# Fitting a minibinder to cerebral dopamine neurotrophic factor

How do you grip a surface that is both greasy and charged? Our site, on human cerebral dopamine neurotrophic factor, puts valine, methionine and proline beside lysine, arginine and glutamate. Covering nonpolar groups generally pays, but stripping water from a charge is costly unless it finds a partner. A binder has to manage both.

Here is the target: QGQEAGGRPGADCEVCKEFLNRFYKSLIDRGVNFSLDTIEKELISFCLDTKGKENRLCYYLGATKDAATKILSEVTRPMSVHMPAMKICEKLKKLDSQICELKYEKTLDLASVDLRKMRVAELKQILHSWGEECRACAEKTDYVNLIQELAPKYAATHPKTEL

And here is our starting design, a helical minibinder of 65 residues: QVMERLRDFLEYKEDWLEFLGQFAEALENGGDGTPEEFAFYLRQFREFVEREGPEIARMMREELQ

Predicted structure:
Amino acid sequence: QGQEAGGRPGADCEVCKEFLNRFYKSLIDRGVNFSLDTIEKELISFCLDTKGKENRLCYYLGATKDAATKILSEVTRPMSVHMPAMKICEKLKKLDSQICELKYEKTLDLASVDLRKMRVAELKQILHSWGEECRACAEKTDYVNLIQELAPKYAATHPKTEL
Amino acid sequence: QVMERLRDFLEYKEDWLEFLGQFAEALENGGDGTPEEFAFYLRQFREFVEREGPEIARMMREELQ
């Protein structure tokens, strides 16, 4: 979740905006023809590789095998004229509010951070993002130990991308 | 069919203008975005109008027979 300066409604529709921006960039980068048929086929293909909240979005759009409702044209038509993802998502919200309620889970990547080098305020923010508090912490190491203890419940570990 | 396409054009035109206005305000106020991104979106909007305008006019002439 985020608040944006300038009063934009963009904090809503987090998953929709990120997903459609990434999808749009993939079309541009590959130089595909922006016909309705091509964009639709590419969207369905792009959705096959999705997981979690993005797969849920694909389900709401009708791009999954088990989708009951198909509103793919509400993405493909505006995208064929290069409409920005933000505006497409605003229009989709009016059709199905669930589309814009999707939010990514926040995940700490413990493989990429050294908790001992972080400030206490930053360690507290990690705990607060998990909905946790350390009432017994007196020193930084207490926060580090608690975060490490809770990590299997809240954090994911991933192999790092080598590029 | 012409009326549906004209309706879409008018709706998308308004969506584009709203977006461009918001983007310009963000640029003036130090928000997200760059002038290069704004130029890209301006070009896409121009291309949208230049493509759709003549096509709608052609369809209207055919409807008048």

Every structure and binding outcome here is computed, and none is measured. We build each variant on the best design so far, which I call the baseline, and compare the two. Mutations are always in the binder, and when a residue belongs to the target, I say so.

## 1. Y12->I and R51->V

Under Y12->I and R51->V, predicted affinity hardly moves. On helix 1, Y12 lies against the target's P78, V81 and M83, whereas isoleucine meets its R77 and V81. On helix 2, valine gives up a faint touch of R51 on target S80. The contacts rearrange without a clear benefit, so we keep the starting design.

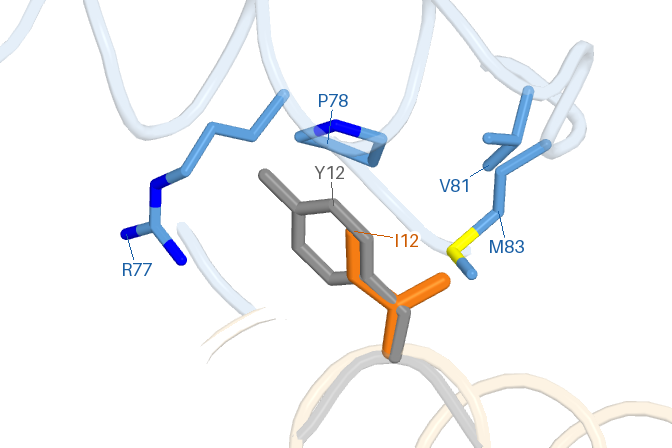
Y12->I near target R77, P78, V81 and M83, with the old binder overlaid on the new pose, the old side chain gray, the new one orange and target residues blue. Throughout, dashed lines are the polar contacts of just the one model drawn; a bond that most other predictions lack is treated as absent in the text.

## 2. Q22->D

Following Q22->D, the modelled binder probably holds the target more weakly. Q22, on helix 1, just grazes target M86, and the shorter aspartate finds no lasting partner. Nearby, the binder's F19 loses its packing against target K87, which may contribute.

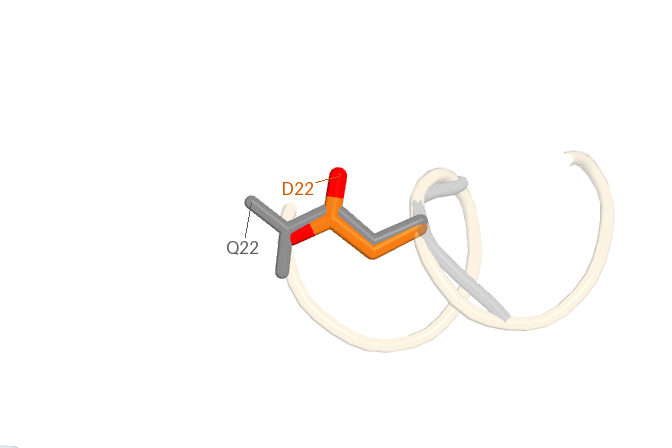
Q22->D, with the old binder overlaid on the new pose and no target residue close enough to draw.

## 3. Y12->L

The Y12->L variant is predicted to bind better. Leucine keeps the tyrosine's contacts with target P78 and M83 while letting go of target V81, and the binder's D15 now also leans on target K91. My reading is that a compact aliphatic group suits this nonpolar patch. Shape may matter too, since isoleucine brings no gain, though it comes with a second mutation. This becomes our baseline.

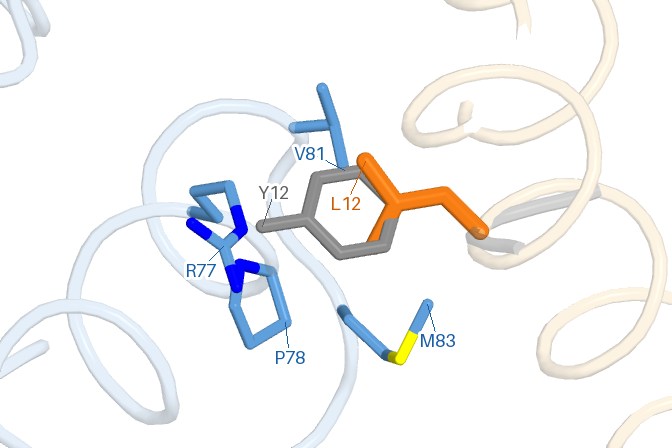
Y12->L in overlay, beside target R77, P78, V81 and M83.

## 4. F19->M

Set against the baseline, F19->M is computed to be far worse. The phenyl ring, on helix 1, covers target P84, M86 and K87. With methionine the binder cannot be placed reliably, so we have no new contacts to interpret. Both residues are hydrophobic, which suggests that this spot needs the breadth and rigidity of a ring.

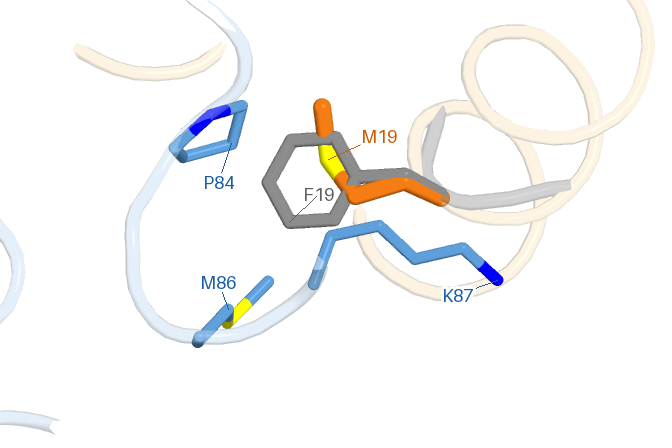
F19->M in overlay, with target P84, M86 and K87.

## 5. D8->E

The predicted effect of D8->E on binding is detrimental. In this baseline D8, on helix 1, rests against target R77. Glutamate keeps that contact and forms a salt bridge with it, which you might expect to help. Elsewhere, the binder's Q44 stops packing against target H82, but the contacts do not clearly explain the result.

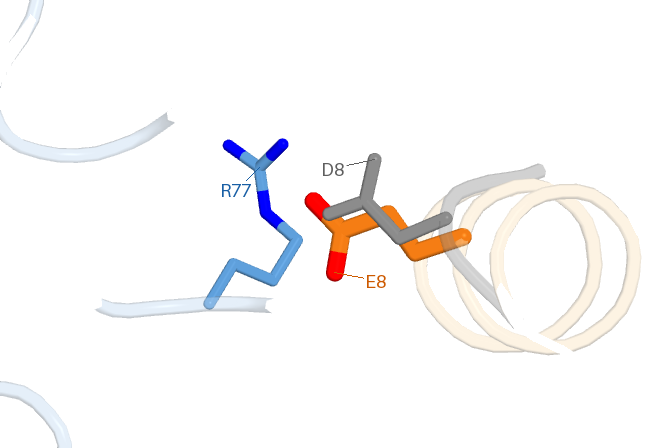
D8->E next to target R77.

## 6. Q22->R, F23->V and Y41->H

Under Q22->R, F23->V and Y41->H, predicted affinity drops steeply, and no trustworthy complex emerges. In the baseline, Q22 skims target E90, F23 has no regular target partner, and Y41 reaches from helix 2 onto target P84. Aromatic rings pack well against proline, so the smaller, more polar histidine is a plausible culprit, but we cannot separate the three mutations.

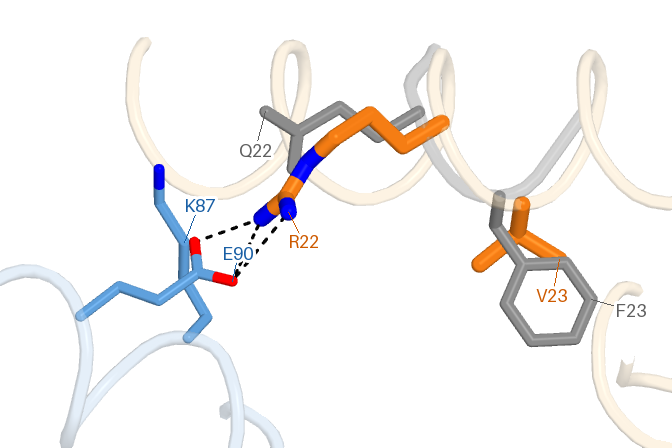
Q22->R and F23->V, with target K87 and E90.

## 7. W16->F

Following W16->F, the design is expected to bind more weakly. Tryptophan, on helix 1, spans the target loop at H82, M83 and P84, while phenylalanine meets target V81 and M83. The neighbours suffer too: D15 comes away from target M83 and K87, and E18 loses its salt bridge to that lysine. The larger ring seems to help seat this whole stretch of helix.

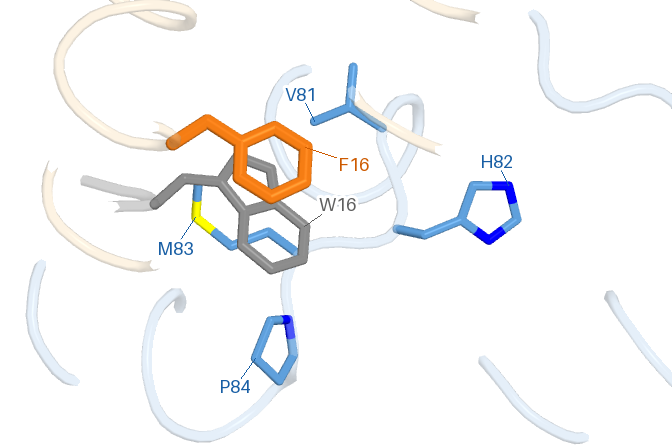
W16->F beside target V81, H82, M83 and P84.

## 8. D8->E, Q44->R and M60->L

The variant with D8->E, Q44->R and M60->L is predicted to bind about as well as the baseline. E8 pairs with the charge of target R77. On helix 2, R44 keeps the glutamine's packing against target H82 and adds hydrogen bonds to target Y24 and the backbone of target L163. Position 60 stays out of the interface. The added polar contacts bring no net gain, and the baseline stands.

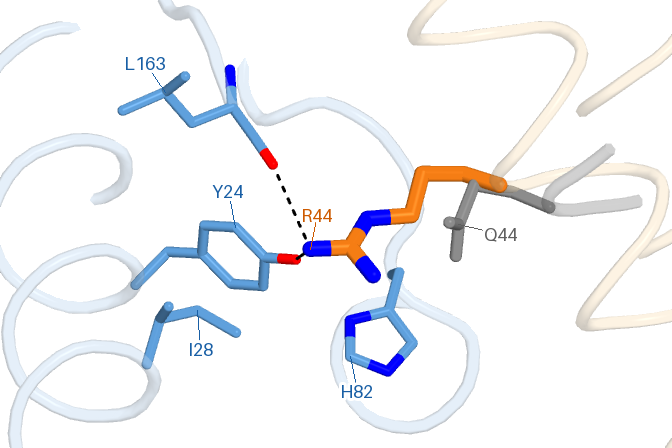
Q44->R among target Y24, I28, H82 and L163.

## 9. W16->K, Q44->P and F48->L

Compared with the baseline, W16->K, Q44->P and F48->L give a far worse prediction, with no dependable binding geometry. The original residues all touch the target between V81 and P84. Lysine replaces a broad ring with a flexible charge, proline tends to disrupt a helix, and leucine offers target V81 less surface. Any of these could contribute.

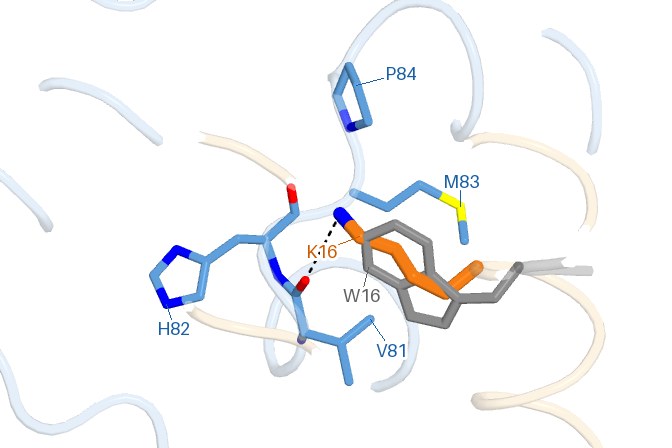
W16->K, with target V81, H82, M83 and P84.

## 10. D8->Q, D15->Y and E37->N

The computed effect of D8->Q, D15->Y and E37->N is severely detrimental, leaving the binder's position uncertain. In the baseline, D8 touches target R77, and E37 has no consistent target partner. D15, on helix 1, nestles against target M83, K87 and K91 and forms a salt bridge with the last. I suspect the loss of that acid beside the lysines, although this variant does not isolate it.

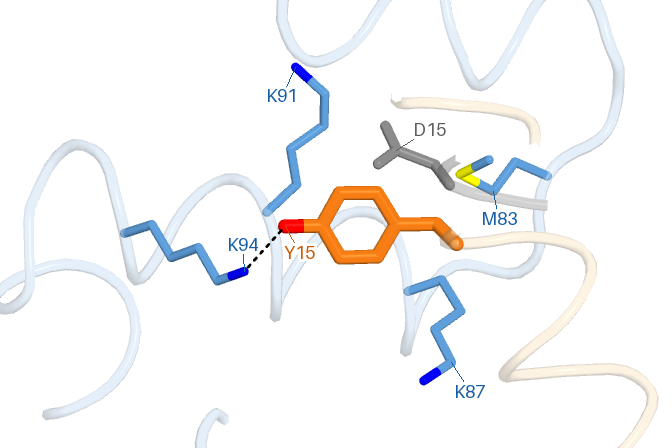
D15->Y, with target M83, K87, K91 and K94.

## 11. F40->R and Q44->L

Under F40->R and Q44->L, predicted affinity moves upward. Both sit on helix 2. F40 has no persistent target contact in this baseline, and arginine only brushes target Y24. Leucine lies against target H82, as glutamine does. Perhaps a nonpolar side chain suits the face of that histidine, while arginine tolerates water better than phenylalanine. We cannot divide the credit, and we carry both forward.

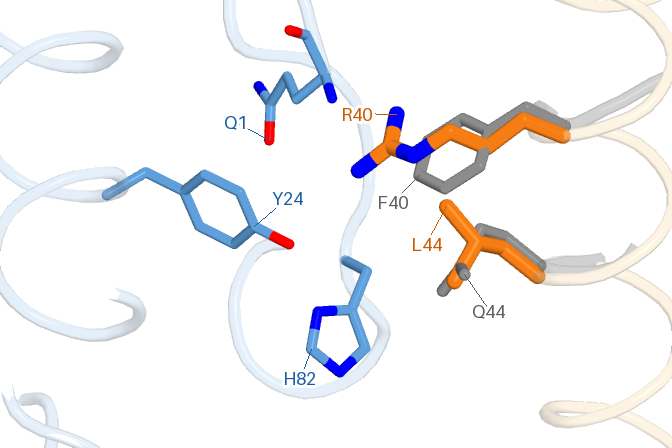
Q44->L and F40->R, with target Q1, Y24 and H82.

## 12. E52->D

Following E52->D, modelled binding is about as strong as before. This helix 2 position keeps its charge and goes from no stable contact to a glancing one with target V81. Meanwhile W16 gains a hydrogen bond to that valine's backbone but loses its packing against target H82. We leave the baseline alone.

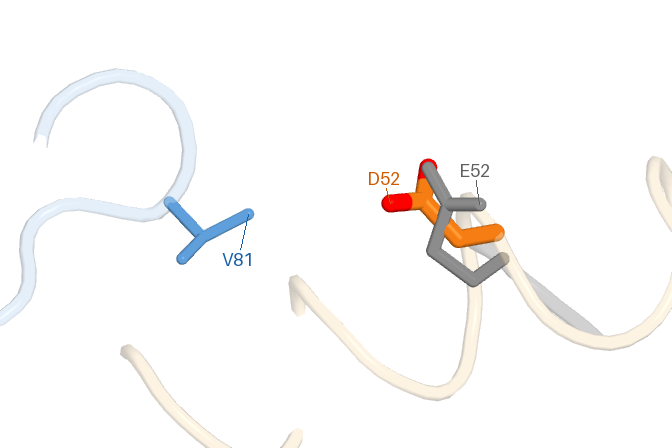
E52->D near target V81.

## 13. G33->V, L44->R and P54->E

The variant with G33->V, L44->R and P54->E is predicted to bind worse, and the binder shifts on the target. V33, in the binder's loop, picks up target R8, while position 54 remains unengaged. R44 trades the leucine's packing against target H82 for a hydrogen bond to its backbone and contact with target Y24. Losing that packing may hurt, as may losing a flexible loop glycine.

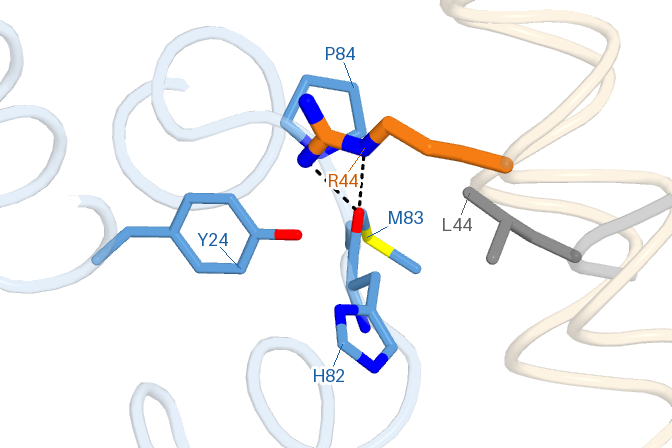
L44->R beside target Y24, H82, M83 and P84.

## 14. P54->R

Against the baseline, P54->R is computed to be roughly equivalent. Neither residue makes lasting contact with the target from this part of helix 2. You might expect a helix to welcome the removal of proline, and W16 and F19 do gain contacts with target V81 and M86 respectively, but the baseline holds.

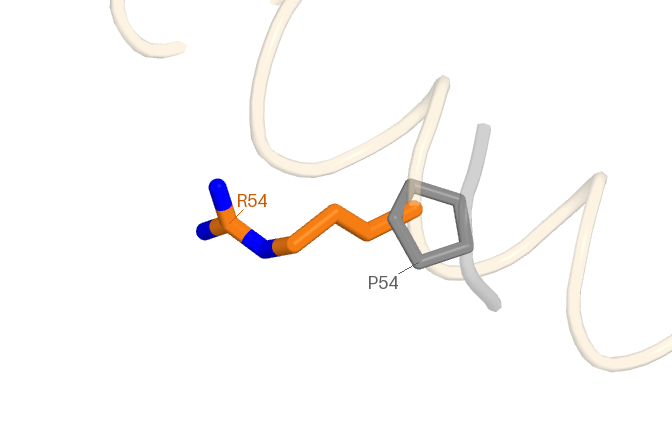
P54->R, with no target residue near enough to appear.

## 15. F23->A and G33->V

The effect of F23->A and G33->V on modelled binding is probably unfavorable. Neither the helix 1 position nor the loop position steadily engages the target, before or after. W16 and F19 adjust their contacts just as they do with the neutral E52->D, so the interface offers no clear explanation.

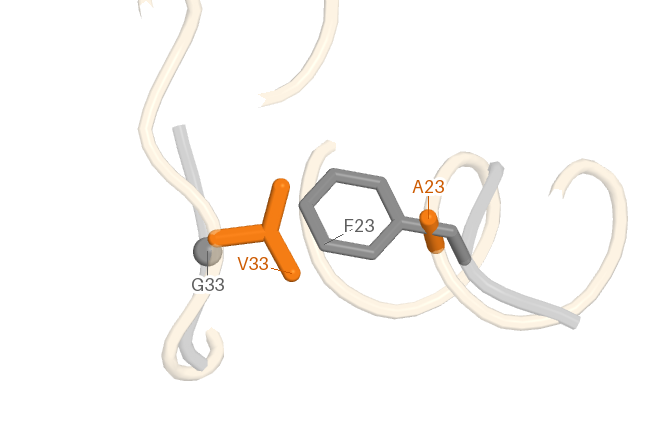
G33->V and F23->A, with no target residue within drawing range.

## 16. F48->M

Under F48->M, expected affinity stays about where it is. From helix 2, methionine rests on target V81 just as phenylalanine does. Remember that the same swap at position 19 is very costly. Here, nonpolar bulk appears to be enough. With nothing gained, we keep F48.

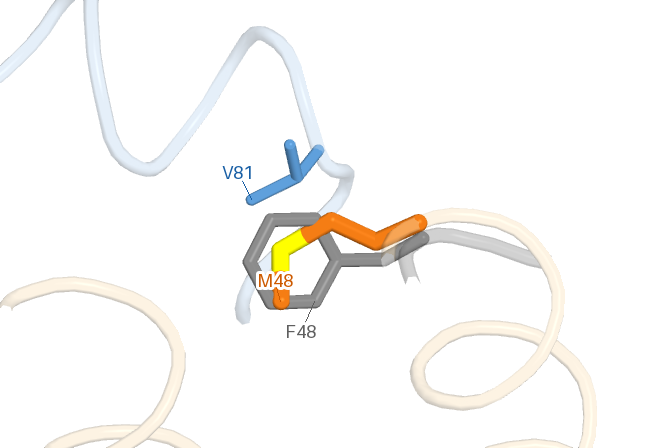
F48->M against target V81.

## 17. D15->I and Q22->Y

Following D15->I and Q22->Y, the design is predicted to bind far more weakly, and its placement is unreliable. Q22 only grazes target E90 in the baseline, but D15 packs against target M83, K87 and K91, and isoleucine cannot replace its salt bridge to the last. Again, removing this aspartate accompanies a large loss, though the bulky tyrosine could share the blame.

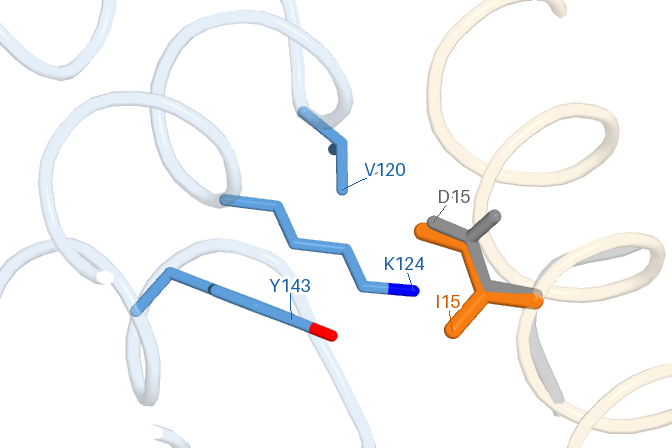
D15->I, with the old binder overlaid on the new pose and target V120, K124 and Y143 drawn.

## 18. D8->E and G21->E

The variant with D8->E and G21->E is expected to bind about equally well. In this baseline D8 forms a salt bridge with target R77, which the longer glutamate scarcely touches. Position 21, also on helix 1, stays clear of the target either way. Glutamate at position 8 shows no advantage alone or in company, and we adopt neither mutation.

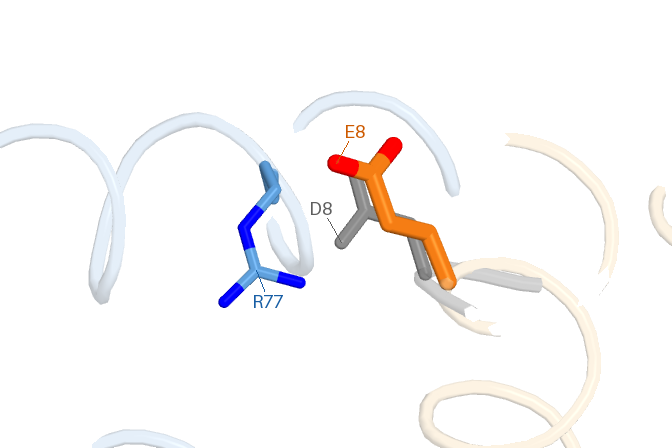
D8->E alongside target R77.

## 19. F23->A, E52->D and P54->R

Set against the baseline, F23->A, E52->D and P54->R give better predicted binding, and we keep all three. D52 lightly touches target V81, while positions 23 and 54 remain off the interface. The binder shifts, W16 hydrogen bonds to the backbone of target V81, and F19 regains target M86.

But those gains also appear in variants that do not improve, so the contacts leave this result unexplained. E52->D and P54->R are each neutral alone, and F23->A is never tried alone. The combination may subtly change how the helices sit.

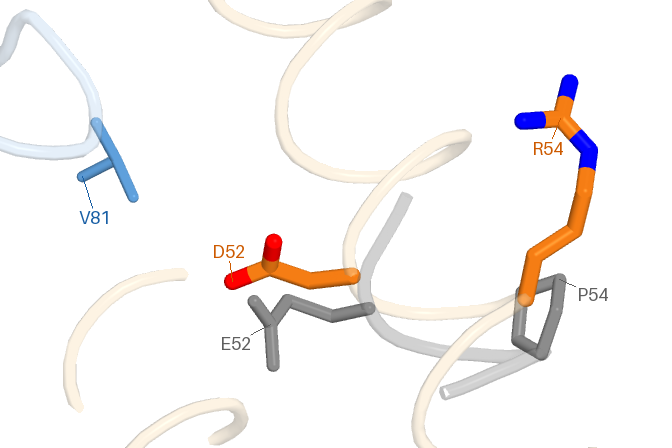
E52->D and P54->R, with target V81.

## What this target wants

That last variant is our best overall: QVMERLRDFLELKEDWLEFLGQAAEALENGGDGTPEEFARYLRLFREFVERDGREIARMMREELQ

It carries Y12->L, F23->A, F40->R, Q44->L, E52->D and P54->R. It is predicted to bind far better than the start, with a confidently modelled interface.

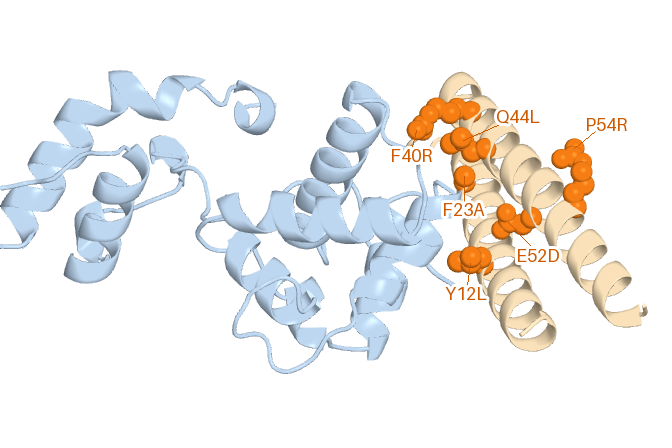
The whole final complex, with the target pale blue, the binder pale orange and side chains that differ from the start as orange spheres.

So what should you take away? The predictions favor a nonpolar cover over the target's H82 to P84 loop and its flanks, built around large rings on helix 1. W16 spans that loop and hydrogen bonds to the backbone of target V81, while F19 lies over target P84, M86 and K87. At position 12, leucine is preferred to tyrosine, and it ends up against target R77, P78 and V81.

Beside these, the favored design meets the target's lysines with acids: D15 pairs with target K91, and E18 with target K87. The case for D15 rests on combined mutations, and that for E18 on contacts alone.

Helix 2 completes the cover, with Y41 on target P84, L44 on target H82 and F48 on target V81. The predictions lean toward keeping tyrosine at 41 and leucine at 44, and accept either phenylalanine or methionine at 48.

They argue against shrinking W16, giving up the ring of F19 or lengthening D8 and, less directly, against removing the charge of D15 or putting proline at 44. Nor do they reliably reward an extra salt bridge or hydrogen bond. What they favor is well-fitted nonpolar side chains around the target's loop, with acids placed where its lysines can reach them.